# Side-chain substitutions in a minibinder against a PH domain-containing protein

The starting design is a 79-residue minibinder that lays two helices along a largely helical surface of its target, a PH domain-containing protein. The target sequence may represent only one domain of that protein.

Target sequence: MERSTSAMKQEEWIKNLKLAIIKEDIESIASLIKTLDPHQGKLEEIRALLQEAIKIVSSKKESIAQDIKKLQRASKYIK

Starting design: MISDEEIDKLIKILSKQIKIFEKIEKFLEELSKNIINGEKFDFEKQDKIIKKFLEGASSLKELEKKLKNFLKIVKKINQ

This is the structural model for those sequences.
Amino acid sequence: MERSTSAMKQEEWIKNLKLAIIKEDIESIASLIKTLDPHQGKLEEIRALLQEAIKIVSSKKESIAQDIKKLQRASKYIK
Amino acid sequence: MISDEEIDKLIKILSKQIKIFEKIEKFLEELSKNIINGEKFDFEKQDKIIKKFLEGASSLKELEKKLKNFLKIVKKINQ
Repeated sequence: MERSTSAMKQEEWIKNLKLAIIKEDIESIASLIKTLDPHQGKLEEIRALLQEAIKIVSSKKESIAQDIKKLQRASKYIK
Repeated sequence: MISDEEIDKLIKILSKQIKIFEKIEKFLEELSKNIINGEKFDFEKQDKIIKKFLEGASSLKELEKKLKNFLKIVKKINQ
């Protein structure tokens, strides 16, 4: 029956994760996930945010793949 | 300043970063699935993956700075 500081901490944690996702701040996302507490509820919202985080990581991976492509083209012309 | 060896080194570093992010994507997918399915989440087993996640995020930030500068130089030379 405890509306505890734990519930308020989970709400703040979710707010911070949302902000990190908006900023596409992968370091902040990683740090927040380290402190994830699955026992504090809001699991469907947390799952949705994790799916957004996956999209951010995938987008960064694609950007890196494009950079590799640019470097491979540059390698052909330097010879 | 821009040699075939330097380009190959950068491509290897970027390829390694892609593999790290692939592992991070898998981790986030698994986390997202486990948190909803009510399965026990073994934080001890996941600590190793979270460390890789934090290392990957930190490495990407540093690598993006180096790559941005490198591609700027390549752009000037190829003009």

Binder helix 1 forms a long hydrophobic stripe, running from I7 on target L71, through F21 on target V57, to L31 on target L50. Beside it, binder E25 makes a salt bridge with target K61. Helix 2 covers an adjoining patch, with binder F53 against target I26, I29 and A30.

All structures and outcomes described here are computed predictions for the binding interface, not measurements. Each trial modifies the best design so far, called the reference, and is compared with it. Residues belong to the binder unless marked as the target's.

## Trial 1

L10I+S15R+I36V scores level with the reference, the starting design, and is not kept. I10 only grazes target L71, which leucine packed against, and R15 stays peripheral. In the loop, the shorter V36 retains target E44 and R47 but loses target L43. These small losses of packing appear tolerable.

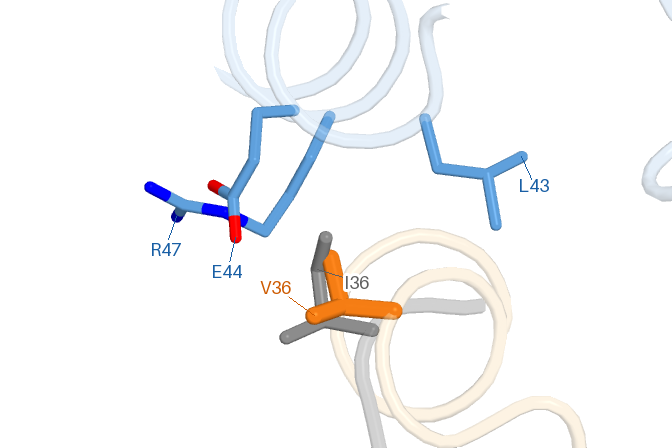
I36V beside target L43, E44 and R47, with the old side chain in gray, the new one in orange and target residues in blue. These views use one predicted model apiece and draw its polar contacts as dashes; the discussion ignores those that don't recur across predictions.

## Trial 2

D4E+E29V+L60H+V74I scores about the same as the reference, which stands. Each new side chain keeps its predecessor's partners: V29 meets target I54, H60 target K60 and I64, and I74 target A74. The longer E4 also forms a salt bridge with target K79, without net benefit to the set.

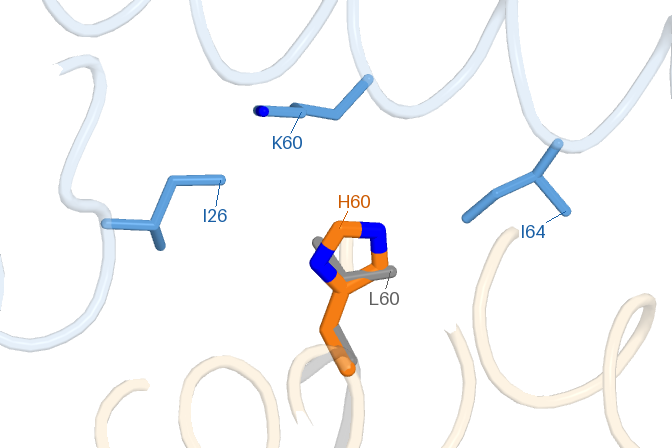
L60H with target I26, K60 and I64.

## Trial 3

With D4E+E22T+F53L+E64K, the design scores on a par with the reference and is set aside. L53 loses the phenylalanine's packing on target I26, I29 and A30. The charge reversal at position 64 exchanges a salt bridge to target K60 for one to target D67, while T22 hydrogen-bonds to target K61. Gains may offset losses, or the ring at position 53 may be dispensable.

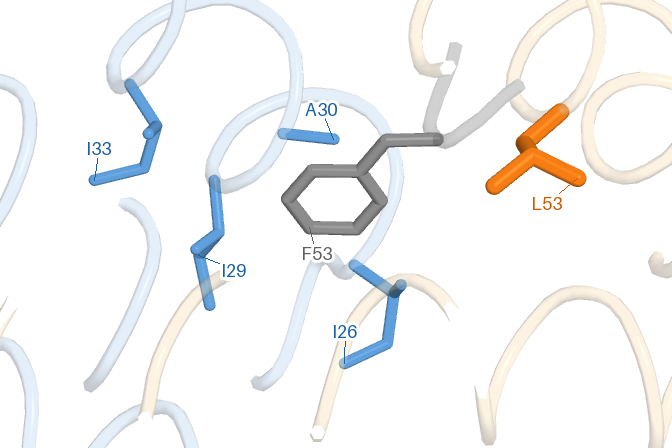
F53L with target I26, I29, A30 and I33.

## Trial 4

I2Y+F21Y+E22P+L28T scores far below the reference and is discarded. The binder cannot be placed reliably, so its new contacts are unknown. Proline lacks a backbone amide hydrogen and may disrupt helix 1. Y21 and T28 also bring hydroxyl groups to positions that packed on nonpolar residues, including target V57 and I54. Any of these could contribute.

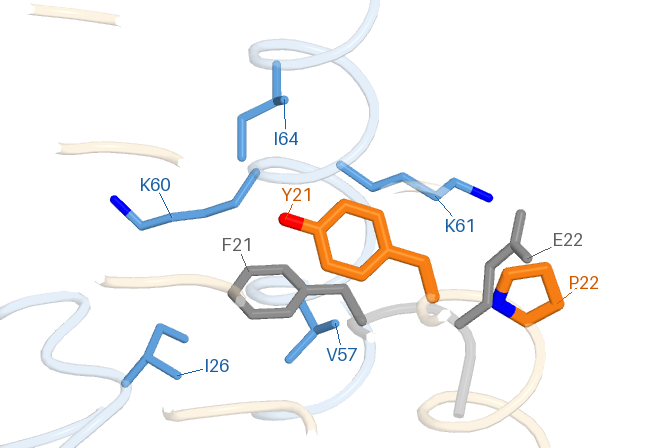
F21Y and E22P with target I26, V57, K60, K61 and I64.

## Trial 5

L14K+I18V scores above the reference and replaces it. K14 preserves the leucine's packing on target I64 and I68, extends to target L71 and forms a salt bridge with target D67. Lysine plausibly suits this site because its methylene groups cover nonpolar surface while its charged tip reaches the acid. V18 gives up target A65 but holds target K61 and I64. The two contributions cannot be separated.

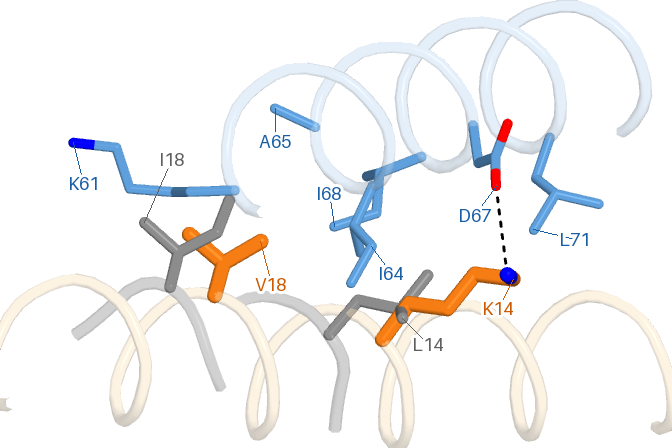
L14K and I18V with target K61, I64, A65, D67, I68 and L71.

## Trial 6

I7F+Q17E scores below the reference and is dropped. F7 keeps target L71 and S75 but loses target A74, and nearby I11 comes away from target Q72. E17 lies against target I64 as glutamine did. The aromatic ring may fit this end of the stripe poorly, although the added charge could also matter.

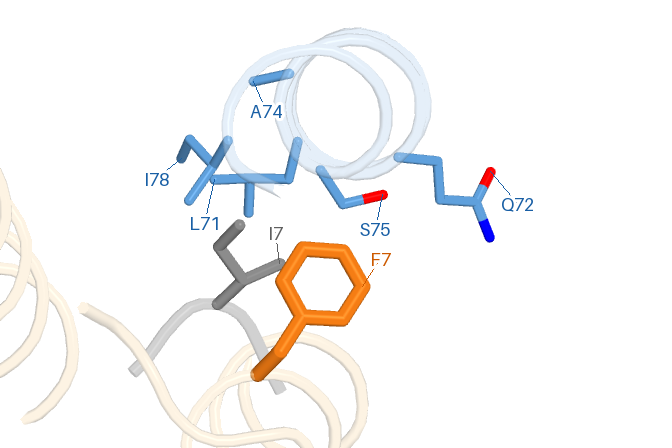
I7F with target L71, Q72, A74, S75 and I78.

## Trial 7

The variant Q17M+E25Q+L31Q+F41L scores below the reference, which is retained. Q25 reduces the salt bridge with target K61 to a hydrogen bond and loses target S58. Q31 largely withdraws from the hydrophobic cluster of target I33, L36 and L50, and L41 leaves target P38. A polar amide facing that cluster is one likely cost among several.

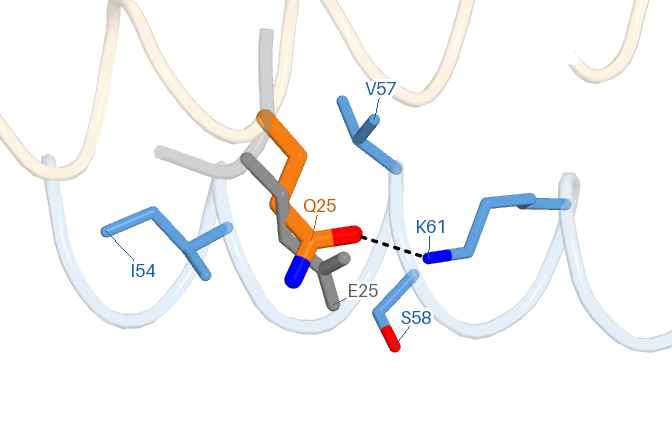
E25Q with target I54, V57, S58 and K61.

## Trial 8

I11A+E25S+E29D scores roughly even with the reference and is not adopted. All three shorter side chains make only glancing contact. Packing on target L71 and Q72 fades at position 11, as does packing on target I54 at position 29. S25 gives up both the hydrogen bond to target S58 and the salt bridge with target K61, suggesting that their loss alone does not explain trial 7.

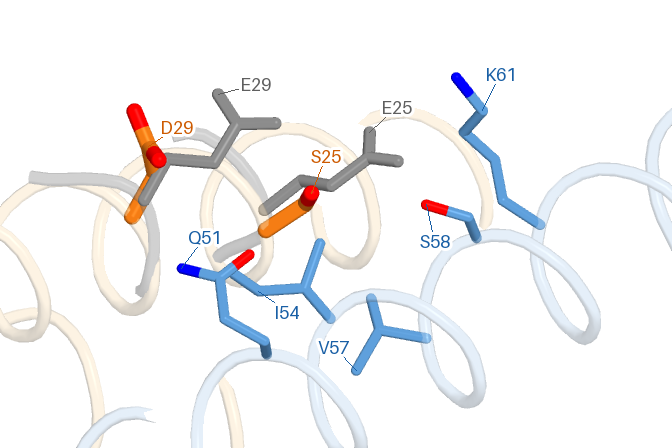
E25S and E29D with target Q51, I54, V57, S58 and K61.

## Trial 9

With L10E+S15A+L28I+F53R, the design scores far below the reference and is rejected. The binder shifts on the target. R53 abandons target I29, A30 and I33, while I28 picks up target I33 and L50 as L31 loses them. Since L53 also lost contact in trial 3 without a net penalty, placing charge near this nonpolar patch may be the greater problem. E10 likewise sets a charge against target L71.

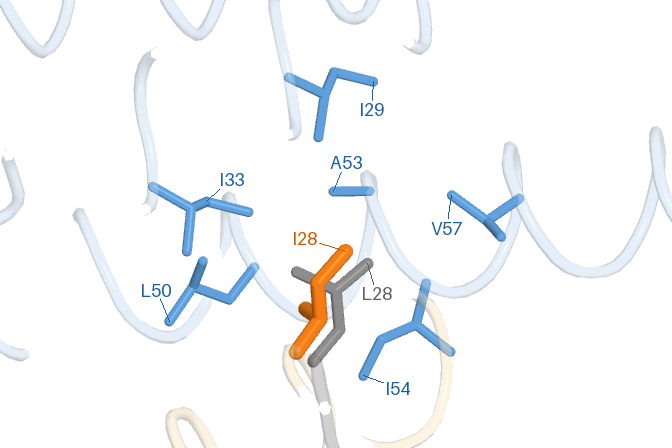
L28I with target I29, I33, L50, A53, I54 and V57.

## Trial 10

I11T+L60W scores below the reference and is not kept. T11 loses firm packing on target L71 and Q72, and W60 finds no stable partner where leucine brushed target I26. A11 shed similar contacts in trial 8 with no net cost, so the contacts leave this result unexplained. Threonine's weaker helix propensity or tryptophan's bulk might be responsible.

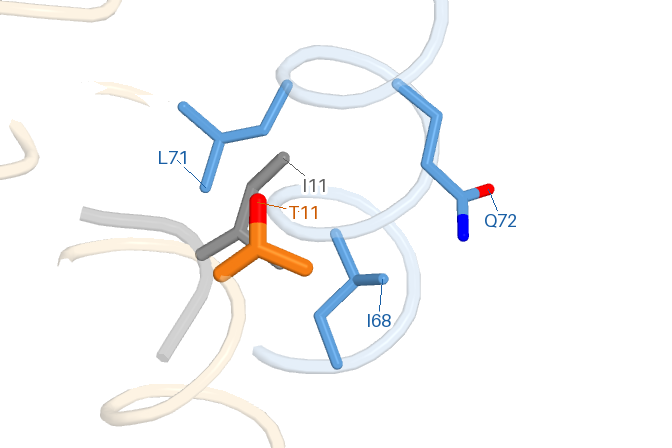
I11T with target I68, L71 and Q72.

## Trial 11

The pair V18A+Q46A scores below the reference, so both substitutions are dropped. A18 scarcely reaches target K61 and I64, which valine covered, and neighboring E22 also stops packing on target K61. Q46 had only marginal contact with target L36 and P38, making the lost volume at position 18 the likelier cause.

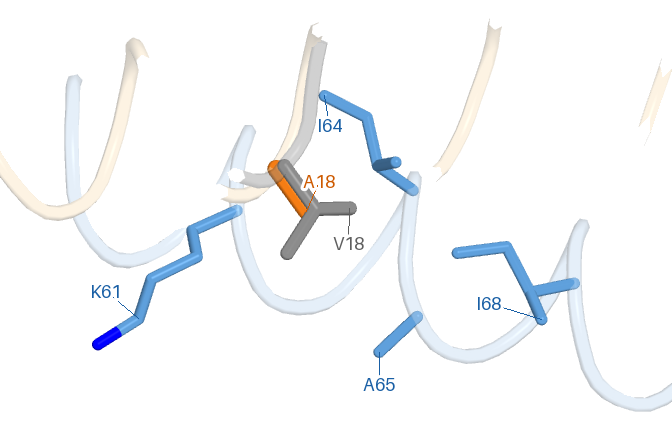
V18A with target K61, I64, A65 and I68.

## Trial 12

I2V+D4T+F53N scores below the reference and is set aside. Positions 2 and 4 touch the target only lightly before and after. N53 loses target I29, A30 and I33, and binder K61 no longer packs on target E27. Together with trials 3 and 9, this suggests that hydrophobic character at position 53 matters more than any particular contact.

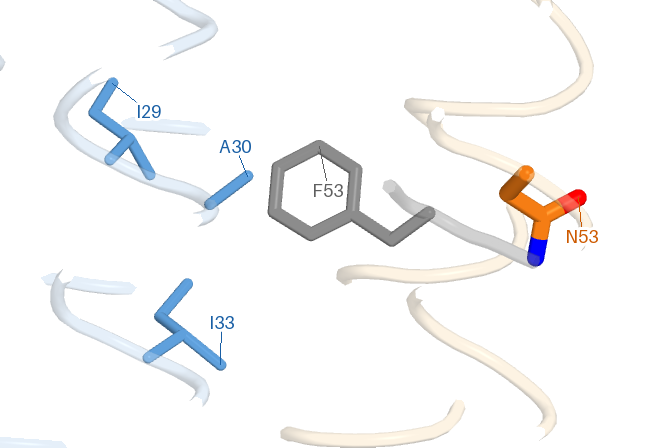
F53N with target I29, A30 and I33.

## Trial 13

With F21L+S32F+I35L, the design scores above the reference, and all three substitutions are carried forward. L21 keeps target V57, K60 and K61 while releasing target I26 and I64. F32 trades the serine's contact with target L50 and hydrogen bond to target Q51 for packing on target R47 and Q51. L35 retains target L36, moves from target L43 to P38, and makes a backbone hydrogen bond with target R47. Better coverage around the end of helix 1 may underlie the gain, since a ring can lie along the aliphatic stems of long polar side chains.

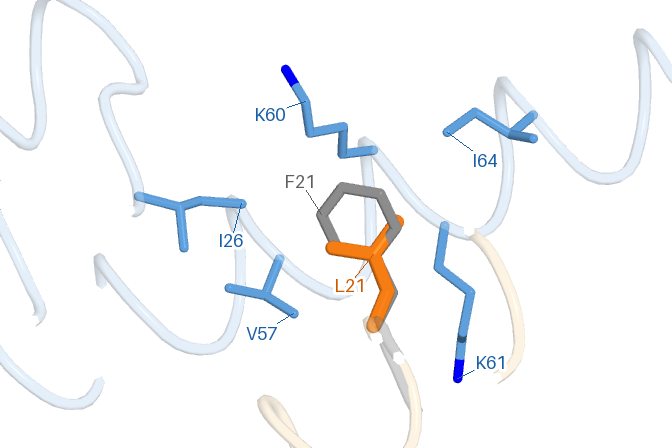
F21L with target I26, V57, K60, K61 and I64.

## Trial 14

Q17R+F41R+L54F scores far below the reference and is discarded. R17 gains a salt bridge with target E24 but sits near the like charge of target K60. R41 loses target P38, and F54 keeps target K34 but not target A30. The whole binder moves, taking I50 off target I33 and K34. Repulsion and disturbed packing probably outweigh the new ion pair.

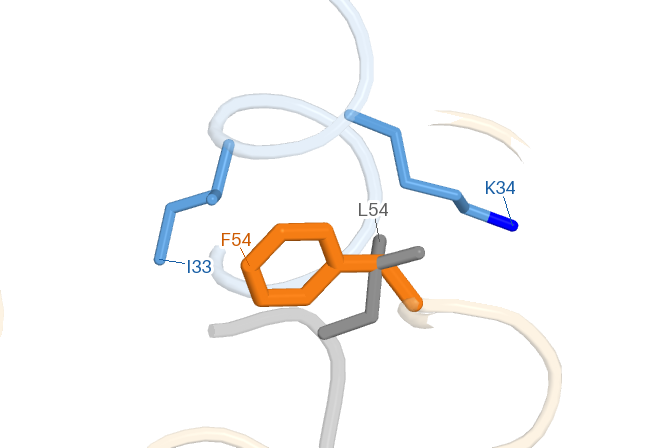
L54F with target I33 and K34, the old binder superimposed on the new pose.

## Trial 15

S3T+I36K+F43D scores level with the reference, which stays in place. Position 3 remains off the interface, K36 skims target R47 as isoleucine did, and D43 loses only a faint contact with target H39. These peripheral sites seem to accept polar or charged side chains.

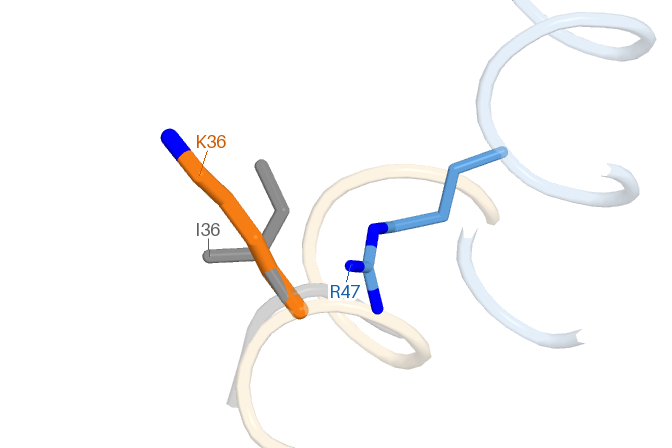
I36K with target R47.

## Trial 16

The variant L21Q+I24F+I50N+K61H scores far below the reference and is rejected. Q21 loses target V57, and N50 detaches from target I33 and K34. H61 replaces the salt bridge to target E27 with a hydrogen bond. F24 spreads onto target I29 and A30, but F53 loses target I29. Polar amides at two hydrophobic positions are a plausible cause, perhaps compounded by crowding from the new ring.

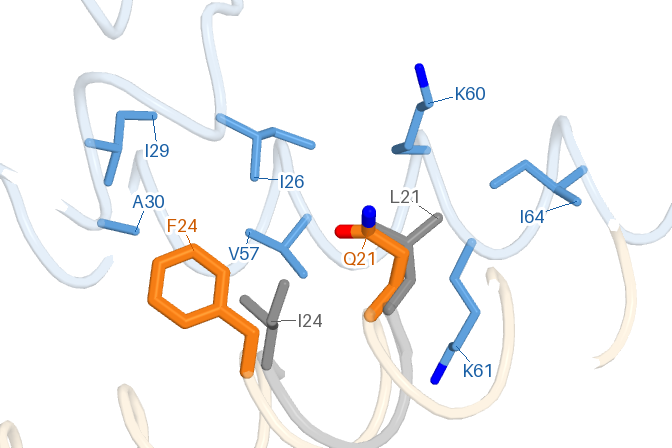
L21Q and I24F with target I26, I29, A30, V57, K60, K61 and I64.

## Trial 17

D4K+F41M+L54V+K61T scores above the reference and takes its place. K4 retains the hydrogen bond to target S75, M41 stays on target P38, and V54 stays on target A30 and K34. T61 packs on target E27 without the former salt bridge. Elsewhere, F32 gains target L50 and E64 pairs with target K60, while I50 loses target K34. The direct contacts do not explain the improvement, which may reflect these indirect adjustments.

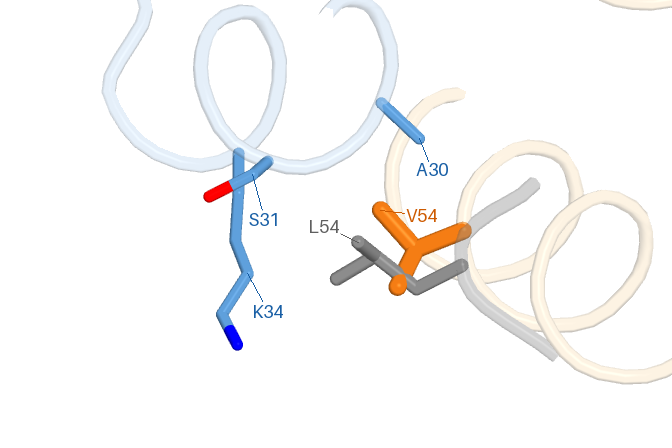
L54V with target A30, S31 and K34.

## Trial 18

F43D+T61K scores about the same as the reference and is not adopted. D43 exchanges packing on target P38 and H39 for a hydrogen bond to target H39, while L35 and Q46 take up contact with target P38. Binder K61 restores the salt bridge with target E27 without net gain, consistent with that pair being optional.

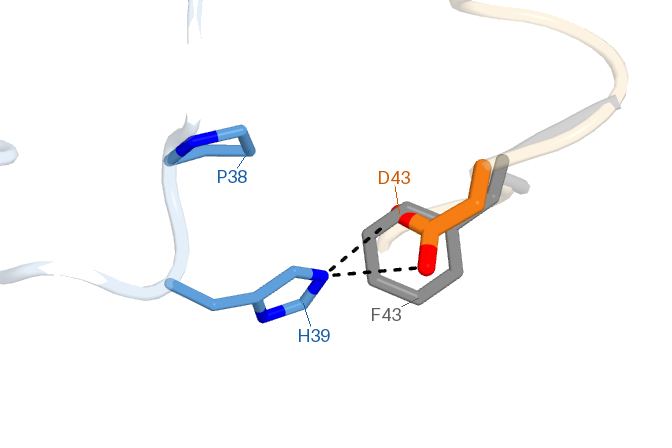
F43D with target P38 and H39.

## Final design and target preferences

The best design overall is the reference from trial 17. It carries D4K+L14K+I18V+F21L+S32F+I35L+F41M+L54V+K61T, scores far above the starting design and has a confidently predicted interface.

Final design: MISKEEIDKLIKIKSKQVKILEKIEKFLEELFKNLINGEKMDFEKQDKIIKKFVEGASSLTELEKKLKNFLKIVKKINQ

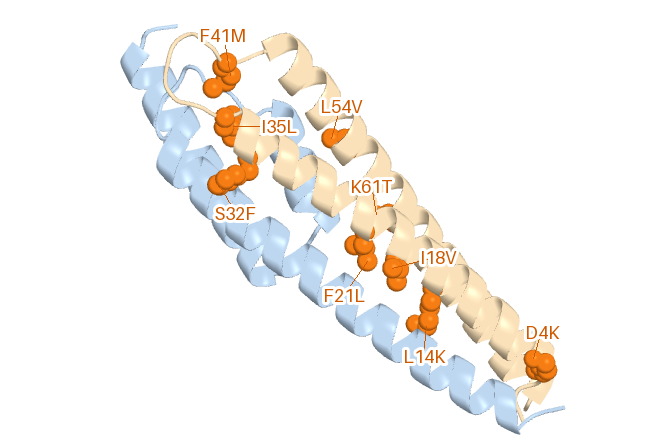
The final complex, with the target in pale blue, the binder in pale orange and side chains that differ from the start as orange spheres.

Because every trial combines substitutions, preferences at single positions are inferences. The predictions favor a continuous aliphatic stripe on helix 1: I7 on target L71 and A74, a side chain larger than alanine at position 18 on target I64, L21 on target V57, L28 on target A53 and I54, and L31 on target L36 and L50. Lysine suits position 14, where nonpolar surface adjoins target D67. Around the loop, the favored combination has F32 along target R47 and Q51, L35 on target L36 and M41 on target P38. On helix 2, hydrophobic residues at positions 50, 53 and 54 cover the patch around target I29, A30 and I33.

Positions 36 and 43 tolerate charge, and the salt bridges from binder positions 25 and 61 appear dispensable. The predictions disfavor designs with polar or charged side chains at positions 21, 31, 50 and 53, aromatic bulk at 7 or 54, arginine at 17 beside target K60, or proline within helix 1.